Student: The target is a DNA-binding transcriptional activator from Gammaproteobacteria.

Target sequence: MPDINIQVFTNSHPICHELGKRERIQLISSGGTLERKYGCYVNPSLISQLKSLEIDLFIFSCEGIDSSGALWDSNAINADYKSMLLKRAAQSLLLIDKSKFNRSGEARIGHLDEVTHIISDERQVATSLVTA

Starting minibinder: MSILRQILLILMALYLFQAAGFKPKNVVIDVEDDEEEEEEEEEIEIMEKMMKQMEEEIENQPFTPEEAEELLQEMMKEFKELEKEENQ

Predicted structure:
């Protein structure tokens, strides 16, 4: 008997594929049109659906972190989406490696200070942003 | 970082946080793959093996969320080492 412990909402196609294999995860895709070049689905109703949900954990990545600690994305719609989630989630986790340090993008998501957990190959991200 | 390694980190984070007493019910995931690397079946099999081993071994250890975060950061460093050991 599968034990469904977690509901996962995502607009990411590879996340849908890989996490959809896990019996303990109830995967809820955004639906909509697959934008192959970004690997994600576009669904205008996703943001309104998530606004009514209590979000316990938001896990995300970004296109860059600049020297001030600002988080950037290359897509303004996705940046607005991540910005809303970052403000609403009880906790957040950023996955980032140093290839993204000292880079900016087309649209600002928010700031590192808003993130609960930062998982990086550099233990002290702020110091690495300066030396990079 | 490849999407497969991000997926492994995500799965480990969910498991470790649950073991540390943080049991999120509603999780939103929005990650991108900035690299054009082909997915490899061998990495998927390694990922699934690591997940099963950790589930079996983390039964009696209380974790704080901070300890779970440190373990995830060590894993991310190990992924960089694995990228260069693909040879053997």
């Amino acid at each position: 008997m599968p034990d469904i412990n977690i509901q996962v909402f995502t607009n990411s196609h590879p996340i849908c594929h890989e996490l959809g294999k896990r019996e303990r995860i109830q995967l809820i895709s955004s639906g909509g049109t697959l934008e192959r070049k970004y690997g994600c689905y576009v669904n205008p109703s996703l943001i309104s659906q998530l606004k009514s949900l209590e979000i316990d954990l938001f896990i995300f990545s970004c296109e860059g972190i600049d020297s001030s600690g600002a988080l950037w994305d290359s897509n303004a719609i996705n940046a607005d989406y991540k910005s809303m989630l970052l403000k609403r989630a009880a906790q957040s986790l950023l996955l980032i490696d140093k290839s993204k340090f000292n880079r900016s993008g087309e649209a600002r998501i928010g700031h590192l200070d808003e993130v609960t957990h930062i998982i990086s190959d550099e233990r002290q991200v702020a110091t690495s942003l300066v030396t990079a | 970082m490849s999407i497969l390694r991000q997926i492994l980190l995500i799965l480990m984070a969910l498991y470790l946080f649950q073991a540390a007493g943080f049991k999120p019910k509603n999780v939103v995931i929005d990650v991108e793959d900035d690299e054009e690397e082909e997915e490899e079946e061998e990495e998927i099999e390694i990922m699934e093996k690591m997940m099963k081993q950790m589930e079996e071994e983390i039964e009696n250890q209380p974790f704080t969320p901070e300890e779970a975060e440190e373990l995830l950061q060590e894993m991310m460093k190990e992924f960089k080492e694995l990228e260069k050991e693909e040879n053997q």

All structures and effects on binding here are computed, not measured.

How does M1F+V31D+E69D fare? Binder M1 makes a backbone hydrogen bond to target D97, V31 rests on target I15, F60 and S61, and E69 hydrogen-bonds to target H117.

Tutor: It ranks lower than the start. F1 adds packing, but D31 keeps only target I15, and D69 loses H117. A charge in a largely nonpolar spot and a shorter reach at 69 may both cost something.

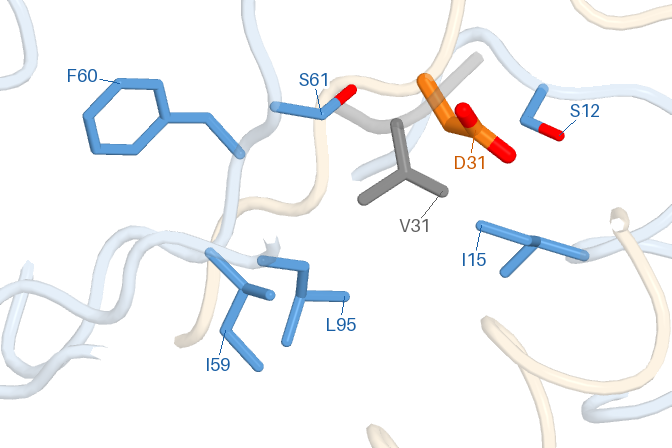
V31D near target I15, F60 and S61, with the old side chain gray, the new one orange and target residues blue. Each close-up shows one of several predicted models, with close polar atoms joined by dashes; some don't hold up in repeat predictions, and the text doesn't count them.

Student: And V27S+I29M+E69L? In the binder's strand, V27 touches target I6, L57 and I59, and I29 touches target V8, I15 and I59. E69 bonds to target H117.

Tutor: Predicted binding is weaker. S27 keeps its backbone hydrogen bonds but loses its packing, M29 trades target I15 for L19, and L69 touches H117 without hydrogen bonding. Serine probably suits its hydrophobic surroundings poorly, though no edit is isolated.

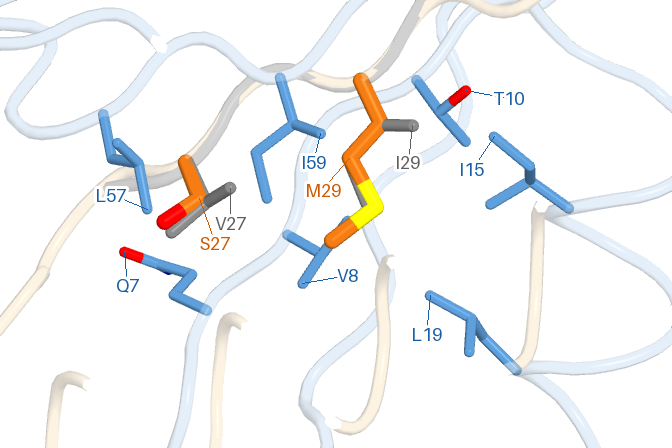
I29M and V27S among target V8, I15, L19, L57 and I59.

Student: What about E78Q, in the third helix? E78 has no lasting target contact.

Tutor: Predicted binding is unchanged. Q78 also stays clear of the target, so this charge seems to matter little.

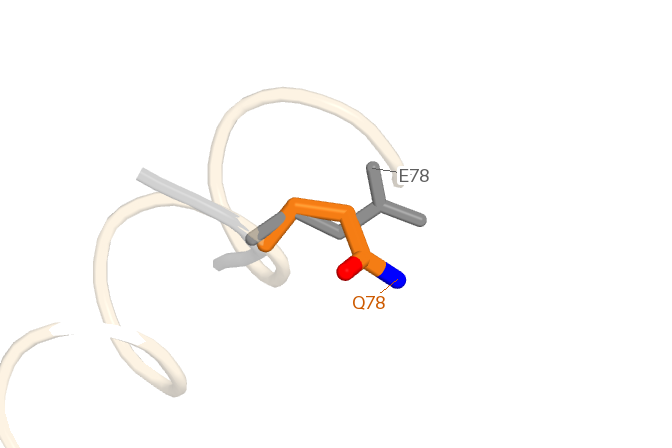
E78Q, with no target residue near enough to draw.

Student: And I29V+K77Y? I29 sits against target V8, I15 and I59, while K77 touches target D121 near the positive R123.

Tutor: It ranks about the same. Valine keeps isoleucine's contacts, apparently without needing the extra carbon. Y77 removes a possible repulsion but only grazes target D121 and R123.

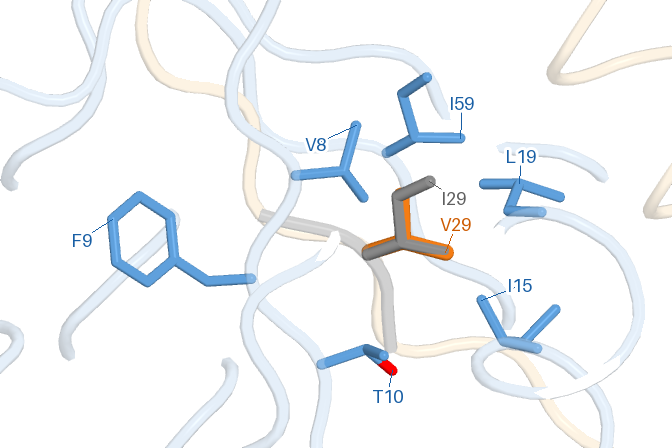
I29V beside target V8, I15 and I59.

Student: How about Q6R+N26H+M47V? Q6 lies on target L95, N26 hydrogen-bonds to target Q7 and touches F9 and L53, and M47 makes no regular contact.

Tutor: The ranking hardly moves. R6 only brushes the target, and V47 stays away. H26 gives up the Q7 bond and packs against target Q7 and E54. Its backbone still pairs with target D56 and L57, which may explain the tolerance.

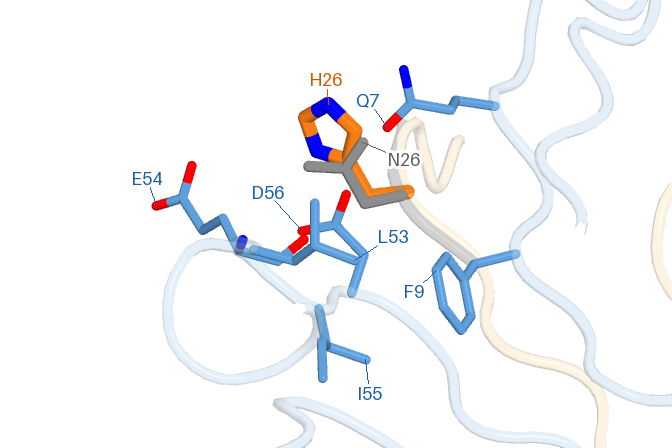
N26H near target Q7, F9, E54 and D56.

Student: What does V28A+D34E do? V28 nestles among target L50, I55, F58 and L85, and D34 forms a salt bridge with target K100.

Tutor: It is computed to be about neutral. A28 retains target I55 and L85 and its backbone pairing, while E34 keeps the bridge, though near the negative target E63. Filling the space around 28 appears unnecessary.

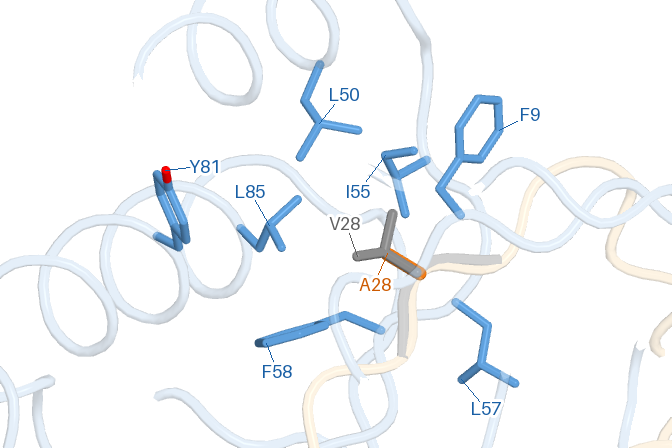
V28A among target L50, I55, F58 and L85.

Student: And R5M+E32N+I44R? R5 and I44 have no stable target contacts. Loop residue E32 bonds to target S61 and N78 and bridges to K82, close to the acidic D73.

Tutor: This ranks higher and replaces the start as the best design so far. N32 hydrogen-bonds to target E63, D73 and K82. R44, in the second helix, forms a salt bridge with target E18, though K21 is nearby, and M5 makes no contact. A neutral amide among acids and the new bridge could each help, but their shares cannot be separated.

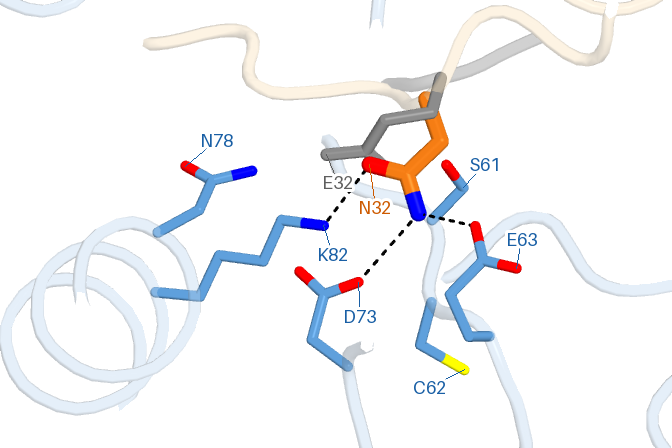
E32N near target S61, E63, D73 and K82.

Student: From that design, what about I7P+N32H? I7 touches target E18, and N32 has those new hydrogen bonds.

Tutor: Predicted binding is essentially unchanged. P7 touches target P14, I15 and E18, while H32 loses the side-chain bonds and leans on target Y38. Asparagine's particular bonds therefore look dispensable, unless other gains offset their loss.

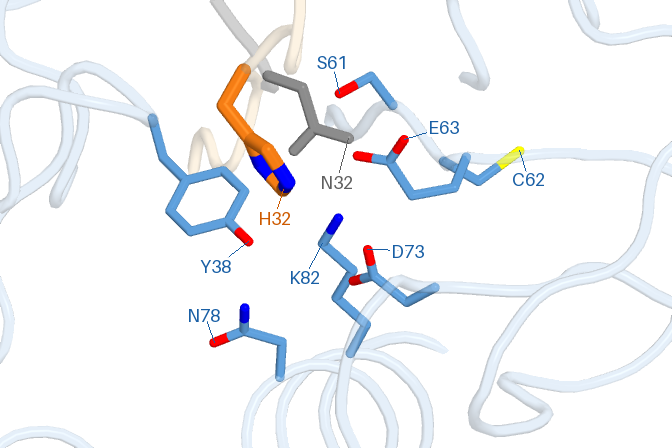
N32H near target Y38, E63, D73 and K82.

Student: And I7L alone, at that same contact with target E18?

Tutor: It ranks level with the best design so far. L7 reaches target L19 as well as E18, but the two similar hydrophobic side chains seem interchangeable here.

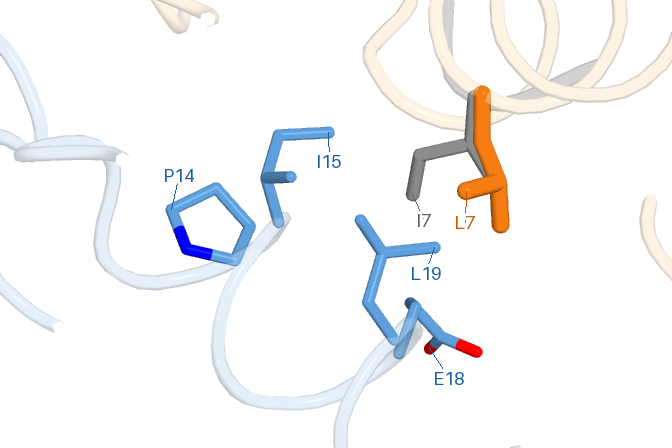
I7L beside target P14, I15, E18 and L19.

Student: How does F22T+V28W+D30L do? F22 lies on target L57 and Q91, and V28 on target I55, F58 and L85. D30 touches target F58 and K82 and hydrogen-bonds to N78.

Tutor: There is little change in rank. W28 spreads onto target F9, L46, L50 and L53, and L30 adds target N11 and L85 but loses the N78 bond. T22 scarcely reaches the target. Gains and losses may cancel, or the added bulk may offer little.

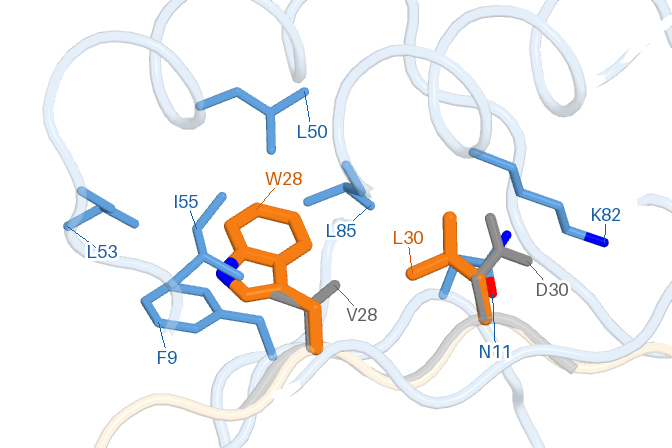
V28W and D30L among target F9, N11, L50, K82 and L85.

Student: What about I3V? I3, early in the first helix, rests on target P14.

Tutor: Predicted binding is improved, making this the best design so far. V3 still rests on P14. Elsewhere, binder I10 gains target I15, while binder Q6 loses its hold on target S61 and L95. The smaller side chain may let the helix settle differently, but the contacts give no clear explanation.

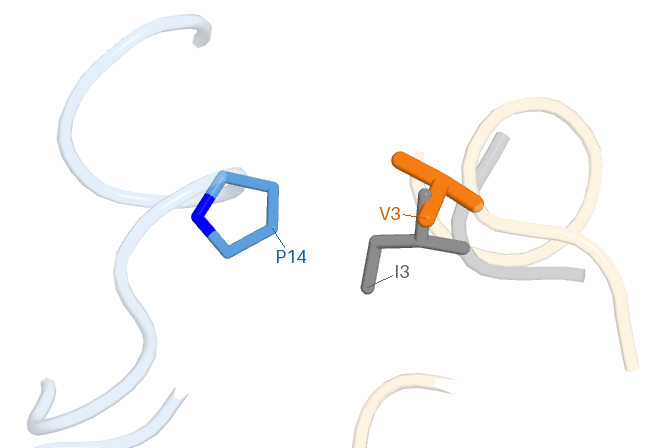
I3V against target P14.

Student: And F22V+E69F+L72A? F22 covers target D56, L57 and Q91, E69 bonds to target H117 and bridges to R123, and L72 lies on target I119.

Tutor: The combination is computed to be unfavorable. V22 only grazes target Q91, F69 exchanges its polar bonds for packing on target H117 and I119, and A72 still touches I119. Reduced hydrophobic coverage, the lost polar bonds or both could be responsible.

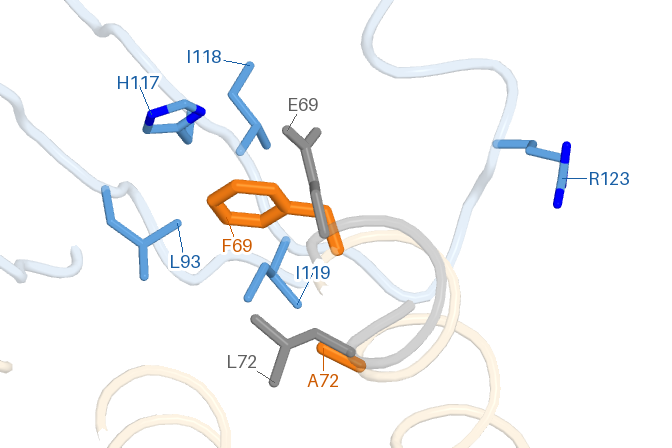
E69F and L72A near target H117, I119 and R123.

Student: What happens with D30G+L71K? D30 now hydrogen-bonds to target N11 and N78 and presses against F58, Y81 and K82. L71 has no persistent target contact.

Tutor: It ranks better, and both edits are carried forward. G30 keeps the backbone pairing with target I59 and S61 and adds a backbone hydrogen bond to K82. K71 stays off the target. Removing a partly buried charge may help, as may putting a polar residue at 71, and neither edit is tested alone.

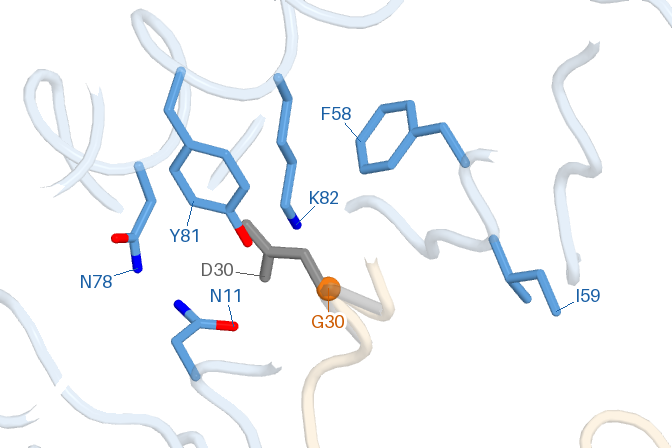
D30G among target N11, F58, N78, Y81 and K82.

Student: And I29V by itself? I29 currently touches target V8 and I15.

Tutor: Predicted binding is unchanged. V29 keeps those contacts and its backbone bonds and also touches target I59. Both residues are beta-branched, which generally suits a strand.

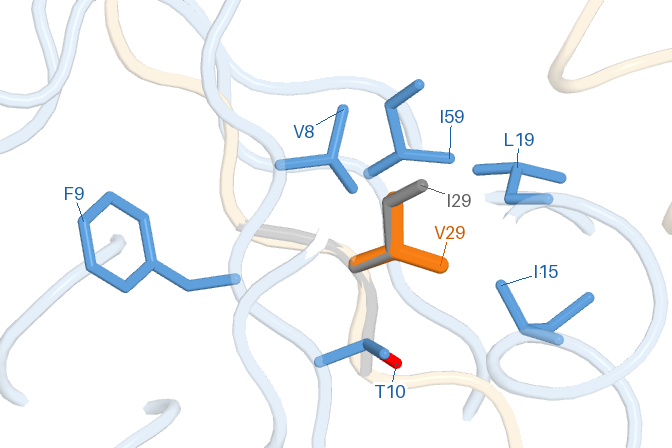
I29V near target V8, F9, I15 and I59.

Student: What about Q6K+I29V? Q6 now only brushes target S61 and L95, and I29 is as before.

Tutor: This ranks about level with the best design so far. K6 lies against target L95, and V29 holds target V8 and I15. The added contact at 6 seems to contribute little.

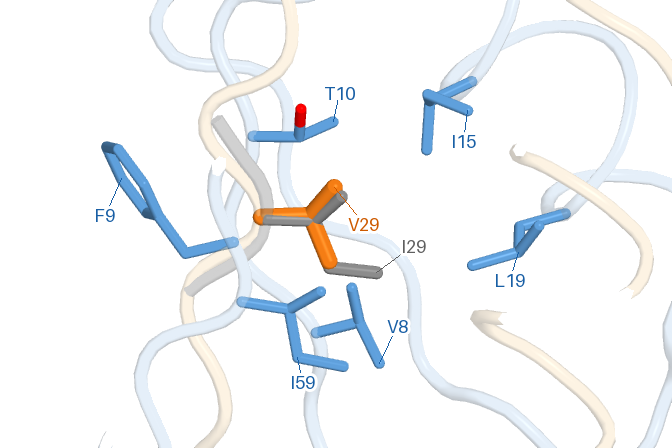
I29V with target V8, T10 and I15.

Student: And V3M+D34V+R44P? V3 touches target P14, while D34 and R44 form salt bridges with target K100 and E18, respectively.

Tutor: Predicted binding is far weaker. M3 still touches P14, but both bridges vanish: V34 only skims target Y38, and P44 has no lasting contact. Proline may also disrupt the second helix, although the loss cannot be assigned to one edit.

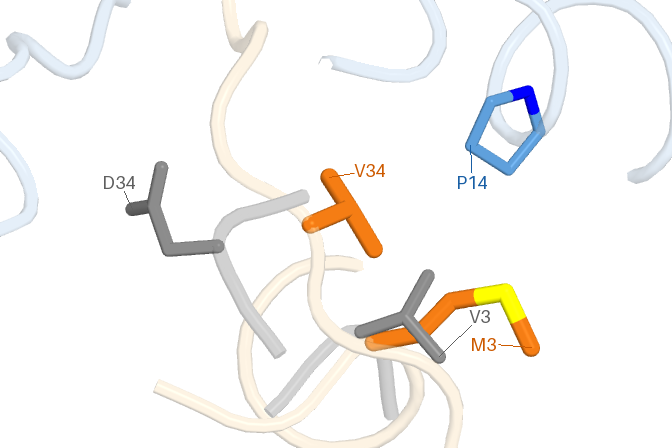
D34V and V3M with target P14, the old binder laid onto the new pose.

Student: Which design is best overall?

Tutor: The one carrying I3V+R5M+D30G+E32N+I44R+L71K. It ranks far higher than the start, and its interface is predicted with confidence.

Its sequence: MSVLMQILLILMALYLFQAAGFKPKNVVIGVNDDEEEEEEEEEREIMEKMMKQMEEEIENQPFTPEEAEEKLQEMMKEFKELEKEENQ

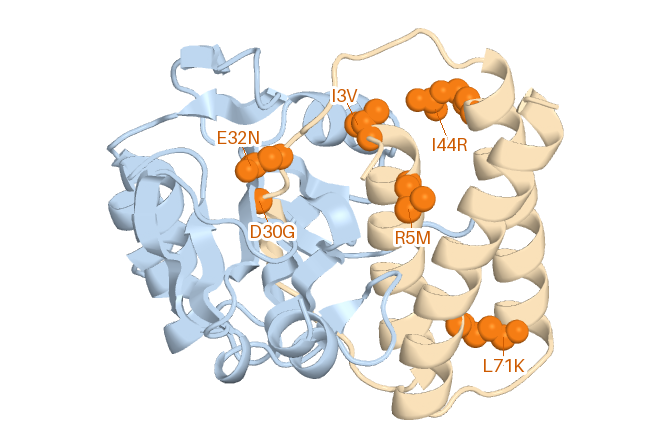
The whole final complex, target pale blue and binder pale orange, with side chains that differ from the start as orange spheres.

Student: What does this target want from a binder?

Tutor: The predictions favor a strand, around binder positions 25 to 30, whose backbone pairs with target Q7 and F9 on one side and D56, L57, I59 and S61 on the other. They favor hydrophobic side chains along it: valine at 27 and 31, and isoleucine or valine at 29. Position 28 accepts alanine or tryptophan in the combinations tried, and 30 needs no side chain.

In the binder's first helix, valine is preferred to isoleucine at 3, against target P14, while I10, L11 and L14 cover hydrophobic surface. The best design also keeps F22 over target L57, E69 bonded to target H117, and L72 on target I119. Its polar residues complement their neighbors: a neutral 32 beside target E63 and D73, an acid at 34 for target K100, and arginine at 44 for target E18.

What to avoid is less certain, because every lower-ranking design combines edits. The predictions point away from polar residues at 27 or 31, shrinking 22 and 72 together, giving up the hydrogen bond at 69, and especially a combination that removes the salt bridges at 34 and 44 while putting proline in the second helix.